The target is a transposase IS200-like domain-containing protein from Bacillaceae.

Target sequence: MSWRDDYKNQNYRSRRVLQIVNDHGDEMEIETISIKDHWHVIITICQEKHPFSEYLAEGIDHKSEKAAARKALKKLYQKAYPNQ

Starting minibinder: DRAREARRNVMRVMRPVAIAPLSDADRARAEALLSELLAVINRLKELGGRDRAEDRRLRAEGLRLAERIKAITQGLGDEEIRAVVDYLAEPPQ

This is the structural model for those sequences.
């Protein structure tokens, strides 16, 4: 995809990485990228206790960083905390 | 601790692998190799240096995995891969 090439070549309007601890006590790394026509959010969890599970999810929205983040977080929580 | 940092660096490679312009086959292979590398690091952490022969074997396996990952990722995550390689190459205590 052309936006994937833009990411590889650092051809984006902005990129930020944040680390926060969520309500389950897991550290999330949140990468937010603004490419020409959309927001792309990628979130990872690296659990520090056995079984040391790892999760990744992404969300895209053409208008809103918050909407992209909410989509990514929803998918991530369904993977990491499926009975919540 | 050093294993925790190494695991975080592997996950930081996972992000560009998920979104970079790789073929589906290369992406799947890189993701599988990164998962194996996480398992190696987790095993090293659990081992805690108590078995020097197994520690050496695991570190060697991890270094081979990192080399294969680097061949796929085309420069993405090179700093993070280097940090993992440095961890794996440290002499046992």
């Amino acid at each position: 995809m052309s936006w994937r090439d833009d990411y590889k070549n650092q051809n984006y309007r902005s990129r930020r990485v944040l680390q926060i601890v969520n309500d389950h006590g897991d550290e999330m790394e949140i990468e937010t990228i603004s490419i020409k026509d959309h927001w792309h959010v990628i979130i990872t969890i690296c659990q520090e206790k056995h079984p040391f599970s790892e999760y990744l999810a992404e969300g895209i929205d053409h208008k809103s960083e918050k909407a992209a983040a909410r989509k990514a977080l929803k998918k991530l929580y369904q993977k990491a905390y499926p009975n919540q | 601790d050093r294993a925790r940092e190494a695991r975080r660096n592997v996950m930081r490679v996972m992000r560009p692998v998920a979104i970079a312009p790789l073929s589906d086959a290369d992406r799947a292979r890189a993701e599988a190799l990164l998962s194996e590398l996480l398992a190696v690091i987790n095993r090293l952490k659990e081992l805690g240096g108590r078995d020097r022969a197994e520690d050496r074997r695991l570190r060697a396996e991890g270094l081979r995995l990192a080399e294969r990952i680097k061949a796929i990722t085309q420069g993405l995550g090179d700093e993070e891969i280097r940090a993992v390689v440095d961890y794996l190459a440290e002499p046992p205590q």

All structures and binding effects described here are computed estimates, and none has been tested by experiment.

## Mutant 1: R8V and R27K

Each mutant is compared with its parent, the best design so far, initially the starting minibinder. Binder R8, in the first helix, forms salt bridges with target E27 and E48, while R27, in the second, lies near the like-charged target R4.

R8V with R27K is predicted to be very damaging, and no reliable binding pose emerges. Valine cannot pair with glutamate, which may explain the loss, although R27K could contribute.

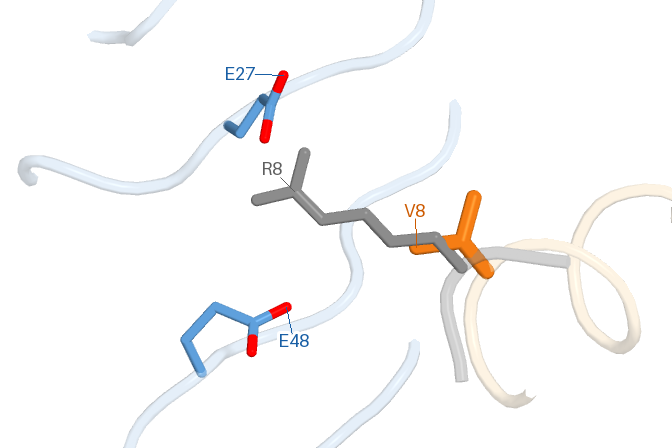
R8V beside target E27 and E48, with the old side chain gray, the new one orange and target residues blue, as in all close-ups. Dashes in these pictures mark polar contacts in a single prediction; only those that persist from model to model count as bonds in the text.

## Mutant 2: R12F

Binder R12, in the first helix, rests against target strand residue E29 and forms a salt bridge with it. With phenylalanine here, computed binding drops sharply and the model cannot place the binder with confidence. An aromatic ring is probably a poor substitute for a positive charge facing a carboxylate.

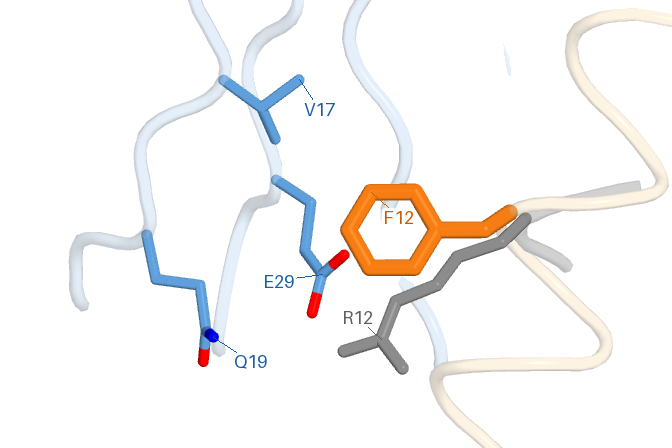
R12F with target V17, Q19 and E29.

## Mutant 3: R4E and R7Q

Near the start of the binder's first helix, R4 forms a salt bridge with target E48. Binder R7 touches target C46 and F52, hydrogen-bonds to the backbone of Q47 and F52, and pairs with E54.

The mutant ranks far lower, with no dependable pose. Reversing one charge and removing another likely spoils the match to this acidic surface.

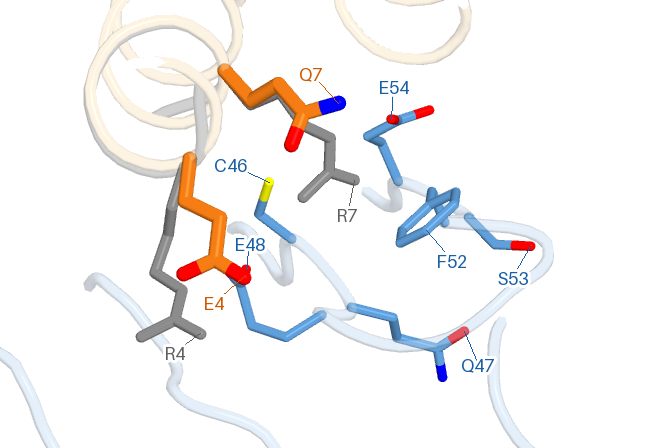
R4E and R7Q, laid onto the parent's pose, near target C46, E48, F52 and E54.

## Mutant 4: R12V and N42Q

R12V replaces the binder's partner for target E29, and N42Q lengthens a second-helix residue that lies against target F52. Together they are expected to hurt badly, leaving the complex uncertain. Losing the salt bridge is a plausible cause, as with R12F, but the effect of N42Q cannot be separated.

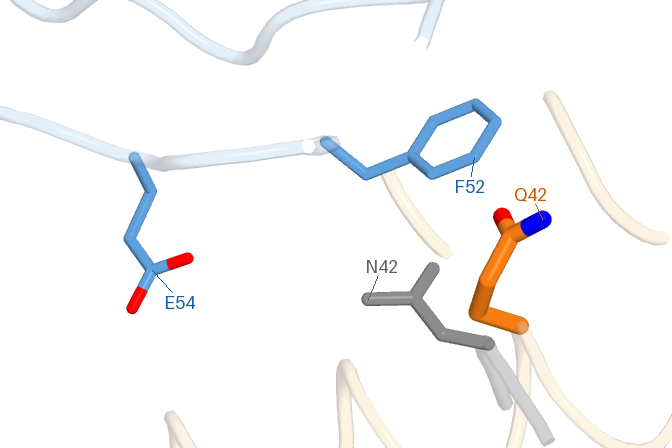
N42Q with target F52 and E54.

## Mutant 5: I19Q and P21E

Binder I19 ends the first helix, nestling against target W3, Y7 and I42 while its backbone hydrogen-bonds to target R4. Binder P21, in the following loop, touches target R4, D5 and K8.

The pair is predicted to bind much worse, and no convincing pose is found. Glutamine may be too polar for the hydrophobic patch, and glutamate may be repelled by target D5.

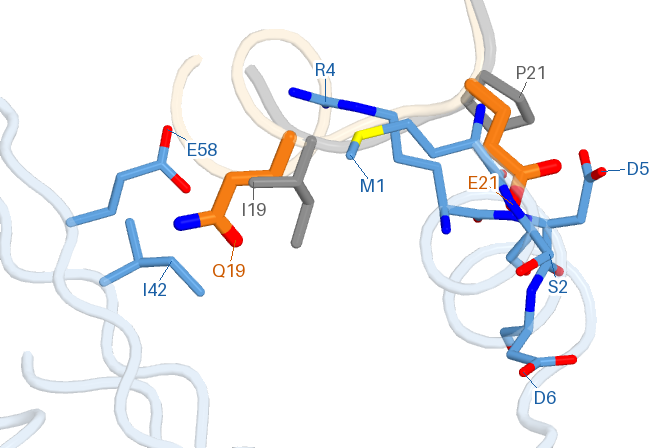
I19Q and P21E, laid onto the parent's pose, near target R4, D5, I42 and E58.

## Mutant 6: A18V and A20S

Binder A18, late in the first helix, makes a backbone hydrogen bond to target R4, which binder loop residue A20 only grazes. Computed binding rises substantially, and this mutant becomes the parent.

V18 keeps the backbone bond and reaches target L56, while S20 adds its own backbone bond to target R4. Elsewhere, binder N42 gains a hydrogen bond to target E54. Extra hydrophobic packing and a better-anchored loop could both contribute.

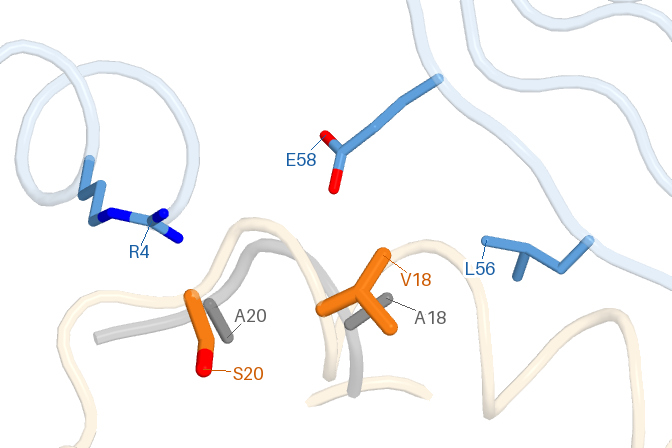
A18V and A20S with target R4, L56 and E58.

## Mutant 7: R7N and R27E

Binder R7 links the target's Q47 and F52 backbone with E54, and binder R27 still lies near target R4. This mutant ranks far below the parent and has no trustworthy pose.

Although R27E should relieve a repulsion, asparagine lacks arginine's reach and charge. As with R7Q, the likely cost is the polar network around position 7, though neither mutation is tested alone.

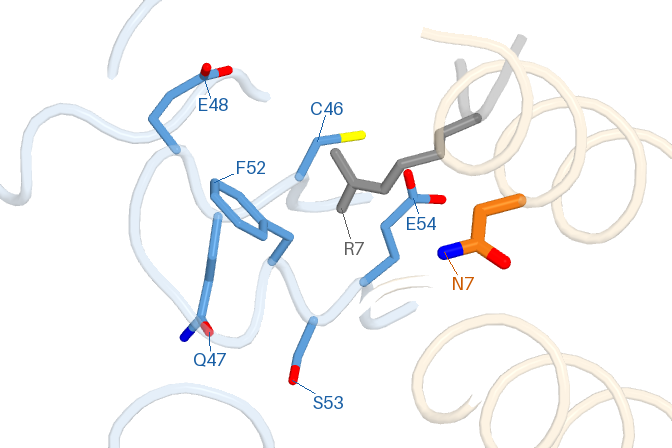
R7N with target C46, Q47, F52 and E54.

## Mutant 8: I19T

In the current parent, binder I19 contacts target W3, Y7, H40 and I42 and retains its backbone bond to target R4. Threonine is predicted to be damaging, though less so than the earlier losses.

T19 still touches target W3, Y7 and I42, but the H40 contact and backbone bond disappear. Its hydroxyl probably suits this largely nonpolar patch less well than a hydrocarbon does.

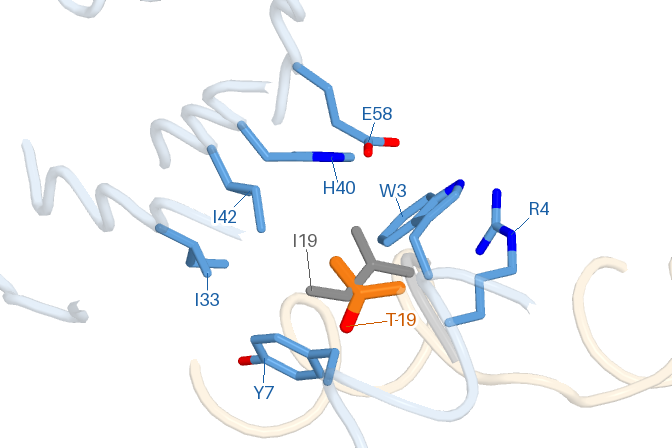
I19T among target W3, Y7, H40 and I42.

## Mutant 9: R15K and I19Y

Binder R15, in the first helix, pairs with target E29 and E31 and lies across I42 and T44, close to the target's own R15. It becomes lysine, while I19, on the hydrophobic patch, becomes tyrosine. Computed binding goes down steeply.

K15 keeps the salt bridges, and Y19 extends to target L56 and E58. However, binder V18 loses target L56, and position 19 loses its backbone bond. The bulky ring may disturb the fit, but lysine's part is unresolved.

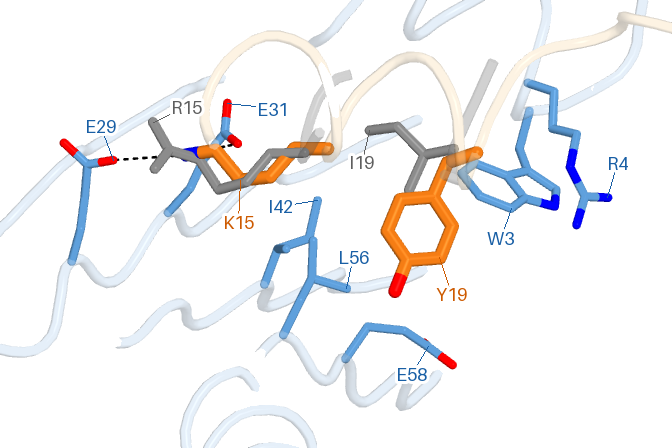
R15K and I19Y with target W3, E29, E31, I42 and L56.

## Mutant 10: R12I and I19K

These mutations replace the binder's salt bridge partner for target E29 and its hydrophobic contact with target W3, Y7 and I42. They are expected to hurt severely, and the binder's position becomes uncertain. Each plausibly mismatches its surroundings, putting hydrocarbon against a charge and a charge against hydrocarbon.

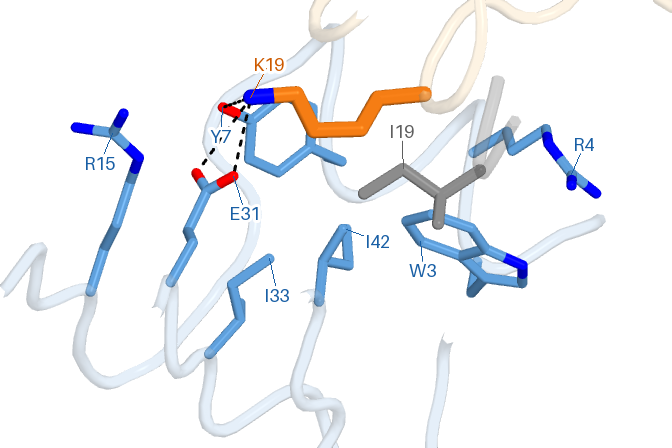
I19K with target W3, Y7, E31 and I42.

## Mutant 11: R12H and V18Y

Binder R12 pairs with target E29, and binder V18 sits against target L56. With histidine and tyrosine in their places, the design is predicted to bind far worse and yields no credible pose. Histidine is short and mostly neutral, so it probably cannot sustain the salt bridge, and tyrosine may crowd its site.

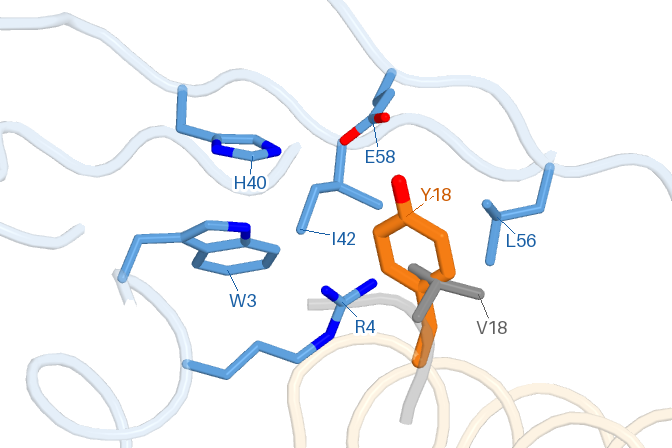
V18Y with target W3, R4, L56 and E58.

## Mutant 12: P16A

Binder P16 lies within the first helix and touches target Y7. Alanine is predicted to be advantageous, and P16A is carried forward.

A16 makes no lasting target contact. Binder R7 regains target C46, and binder R15 gains a hydrogen bond to target T44, although binder I19 loses its backbone bond. Proline interrupts helical hydrogen bonding, so its removal may let the helix seat its other side chains better.

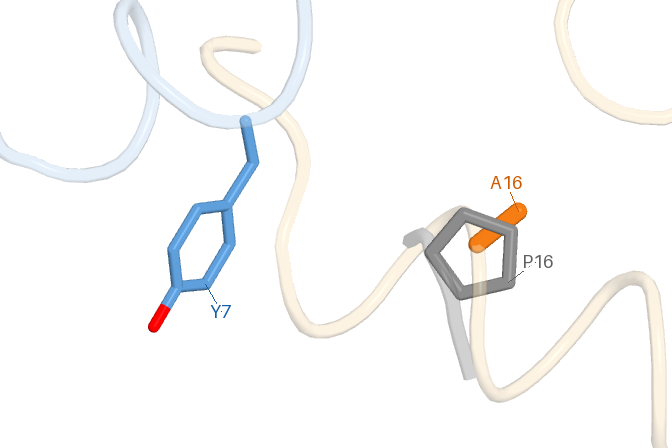
P16A beside target Y7.

## Mutant 13: I19V

Binder I19, now in contact with target W3, Y7 and I42, is shortened to valine. Computed binding is essentially unchanged, and the parent keeps isoleucine.

V19 reaches the same target residues. Valine resembles threonine in shape, so its tolerance suggests that polarity explains the loss with I19T, although the parents differ.

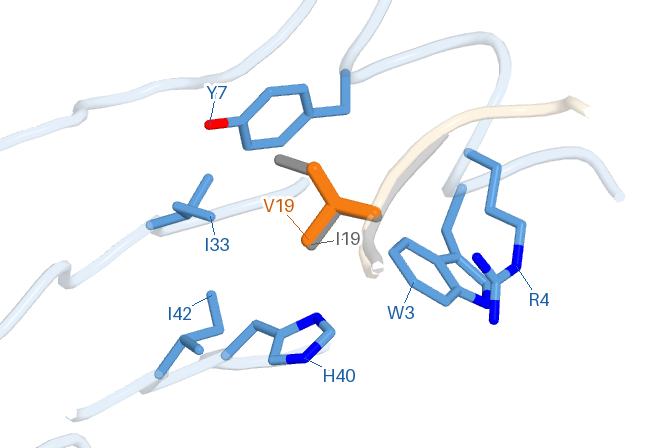
I19V among target W3, Y7 and I42.

## Mutant 14: I19Y

Tyrosine alone now replaces binder I19 against target W3, Y7 and I42. The mutant ranks much lower.

Y19 keeps those contacts and adds target I33 and H40, so the contacts themselves do not explain the drop. A large ring with a hydroxyl may simply fit poorly here, which could also account for mutant 9.

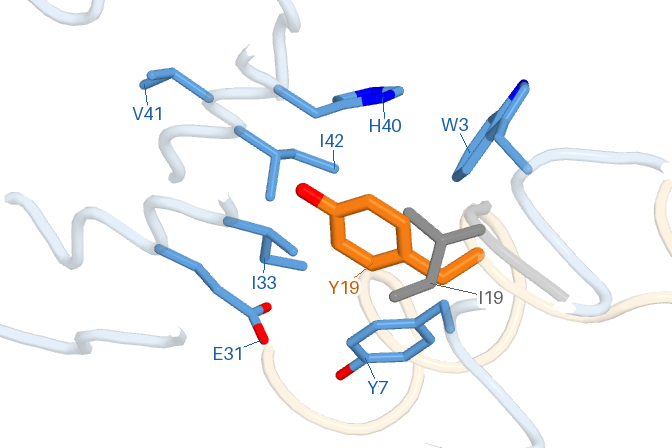
I19Y among target W3, Y7, I33, H40 and I42.

## Mutant 15: R4K and R8H

In this parent, binder R4 forms salt bridges with target E27 and E48, and binder R8 also pairs with E27. The two mutations are expected to help, and both enter the parent.

K4 concentrates on target E27, while H8 hydrogen-bonds to E27 and lies against target C46. Second-helix binder E46 also gains a hydrogen bond to target H50. A compact polar ring may fit position 8 more snugly while lysine preserves the charge pairing.

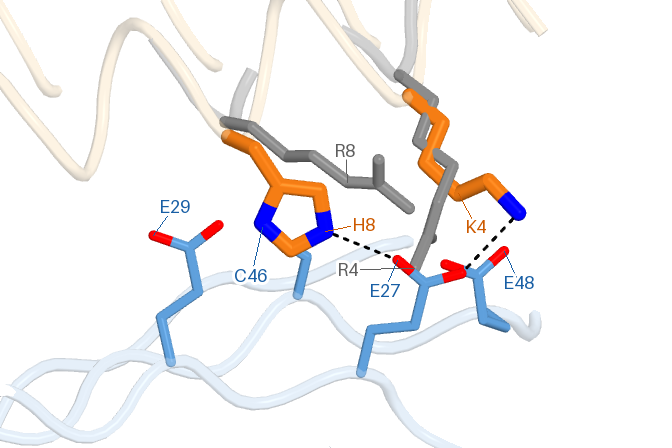
R4K and R8H with target E27, E29, C46 and E48.

## Mutant 16: H8V and N42E

Binder H8 contacts target E27 and C46, and binder N42 hydrogen-bonds to target E54 and the F52 backbone. Replacing both is predicted to be highly damaging, with no well-defined pose. Valine cannot hydrogen-bond to target E27, and the new glutamate would face the like-charged E54, so either could be responsible.

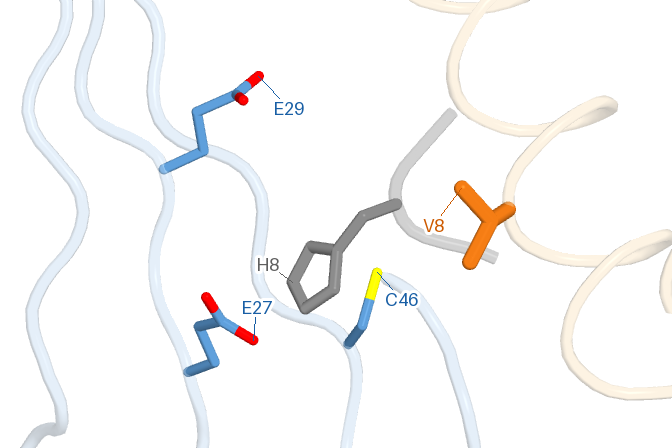
H8V with target E27, E29 and C46.

## Mutant 17: K4R and S20A

Binder K4 pairs with target E27, and binder S20 makes a backbone bond to target R4. Restoring the starting residues is predicted to be tolerated, with no clear gain, so the parent stays.

Binder R4 again bridges target E27 and E48. A20 loses the backbone bond, but binder I19 recovers its own. This hints that H8 and V18 matter more than K4 and S20, although the two reversions could offset each other.

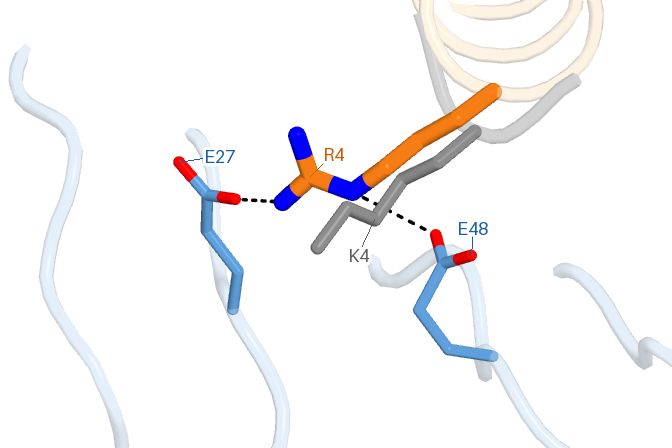
K4R with target E27 and E48.

## The final design

The best design is mutant 15, which carries R4K, R8H, P16A, A18V and A20S. It has a confidently modeled interface and is predicted to bind much better than the starting minibinder.

Final sequence: DRAKEARHNVMRVMRAVVISPLSDADRARAEALLSELLAVINRLKELGGRDRAEDRRLRAEGLRLAERIKAITQGLGDEEIRAVVDYLAEPPQ

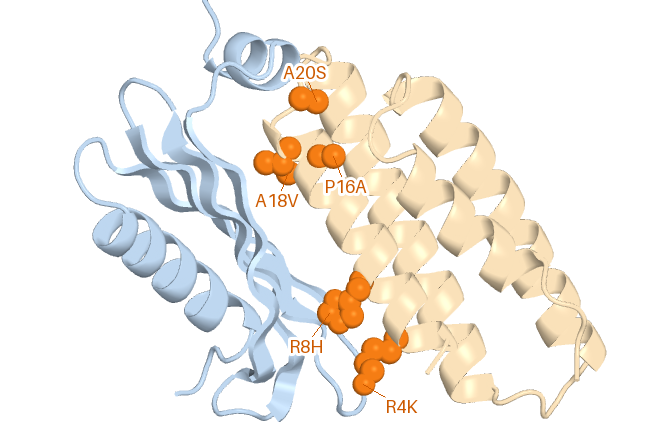
The final complex, with the target pale blue, the binder pale orange and side chains that differ from the start as orange spheres.

## What the target wants

The predictions favor a first helix that presents positive and hydrogen-bonding groups to the target's glutamates. Lysine or arginine at binder position 4 and histidine at 8 serve target E27. Binder R7 engages target E54 and the nearby loop backbone, while binder R12 and R15 cover target E29 and E31.

At the end of that helix, the models prefer modest hydrophobic side chains: valine at 18 against target L56, and isoleucine or valine at 19 against target W3, Y7 and I42. Alanine is favored over proline at 16. From the second helix, N42 supplies hydrogen bonds to target F52 and E54.

The clearest changes to avoid, each predicted to hurt on its own, are phenylalanine at 12 and threonine or tyrosine at 19. Paired mutations also caution against other replacements of R12, neutral residues at 7, valine at 8, and glutamate at 4 or 42, where it would face the target's own acidic residues.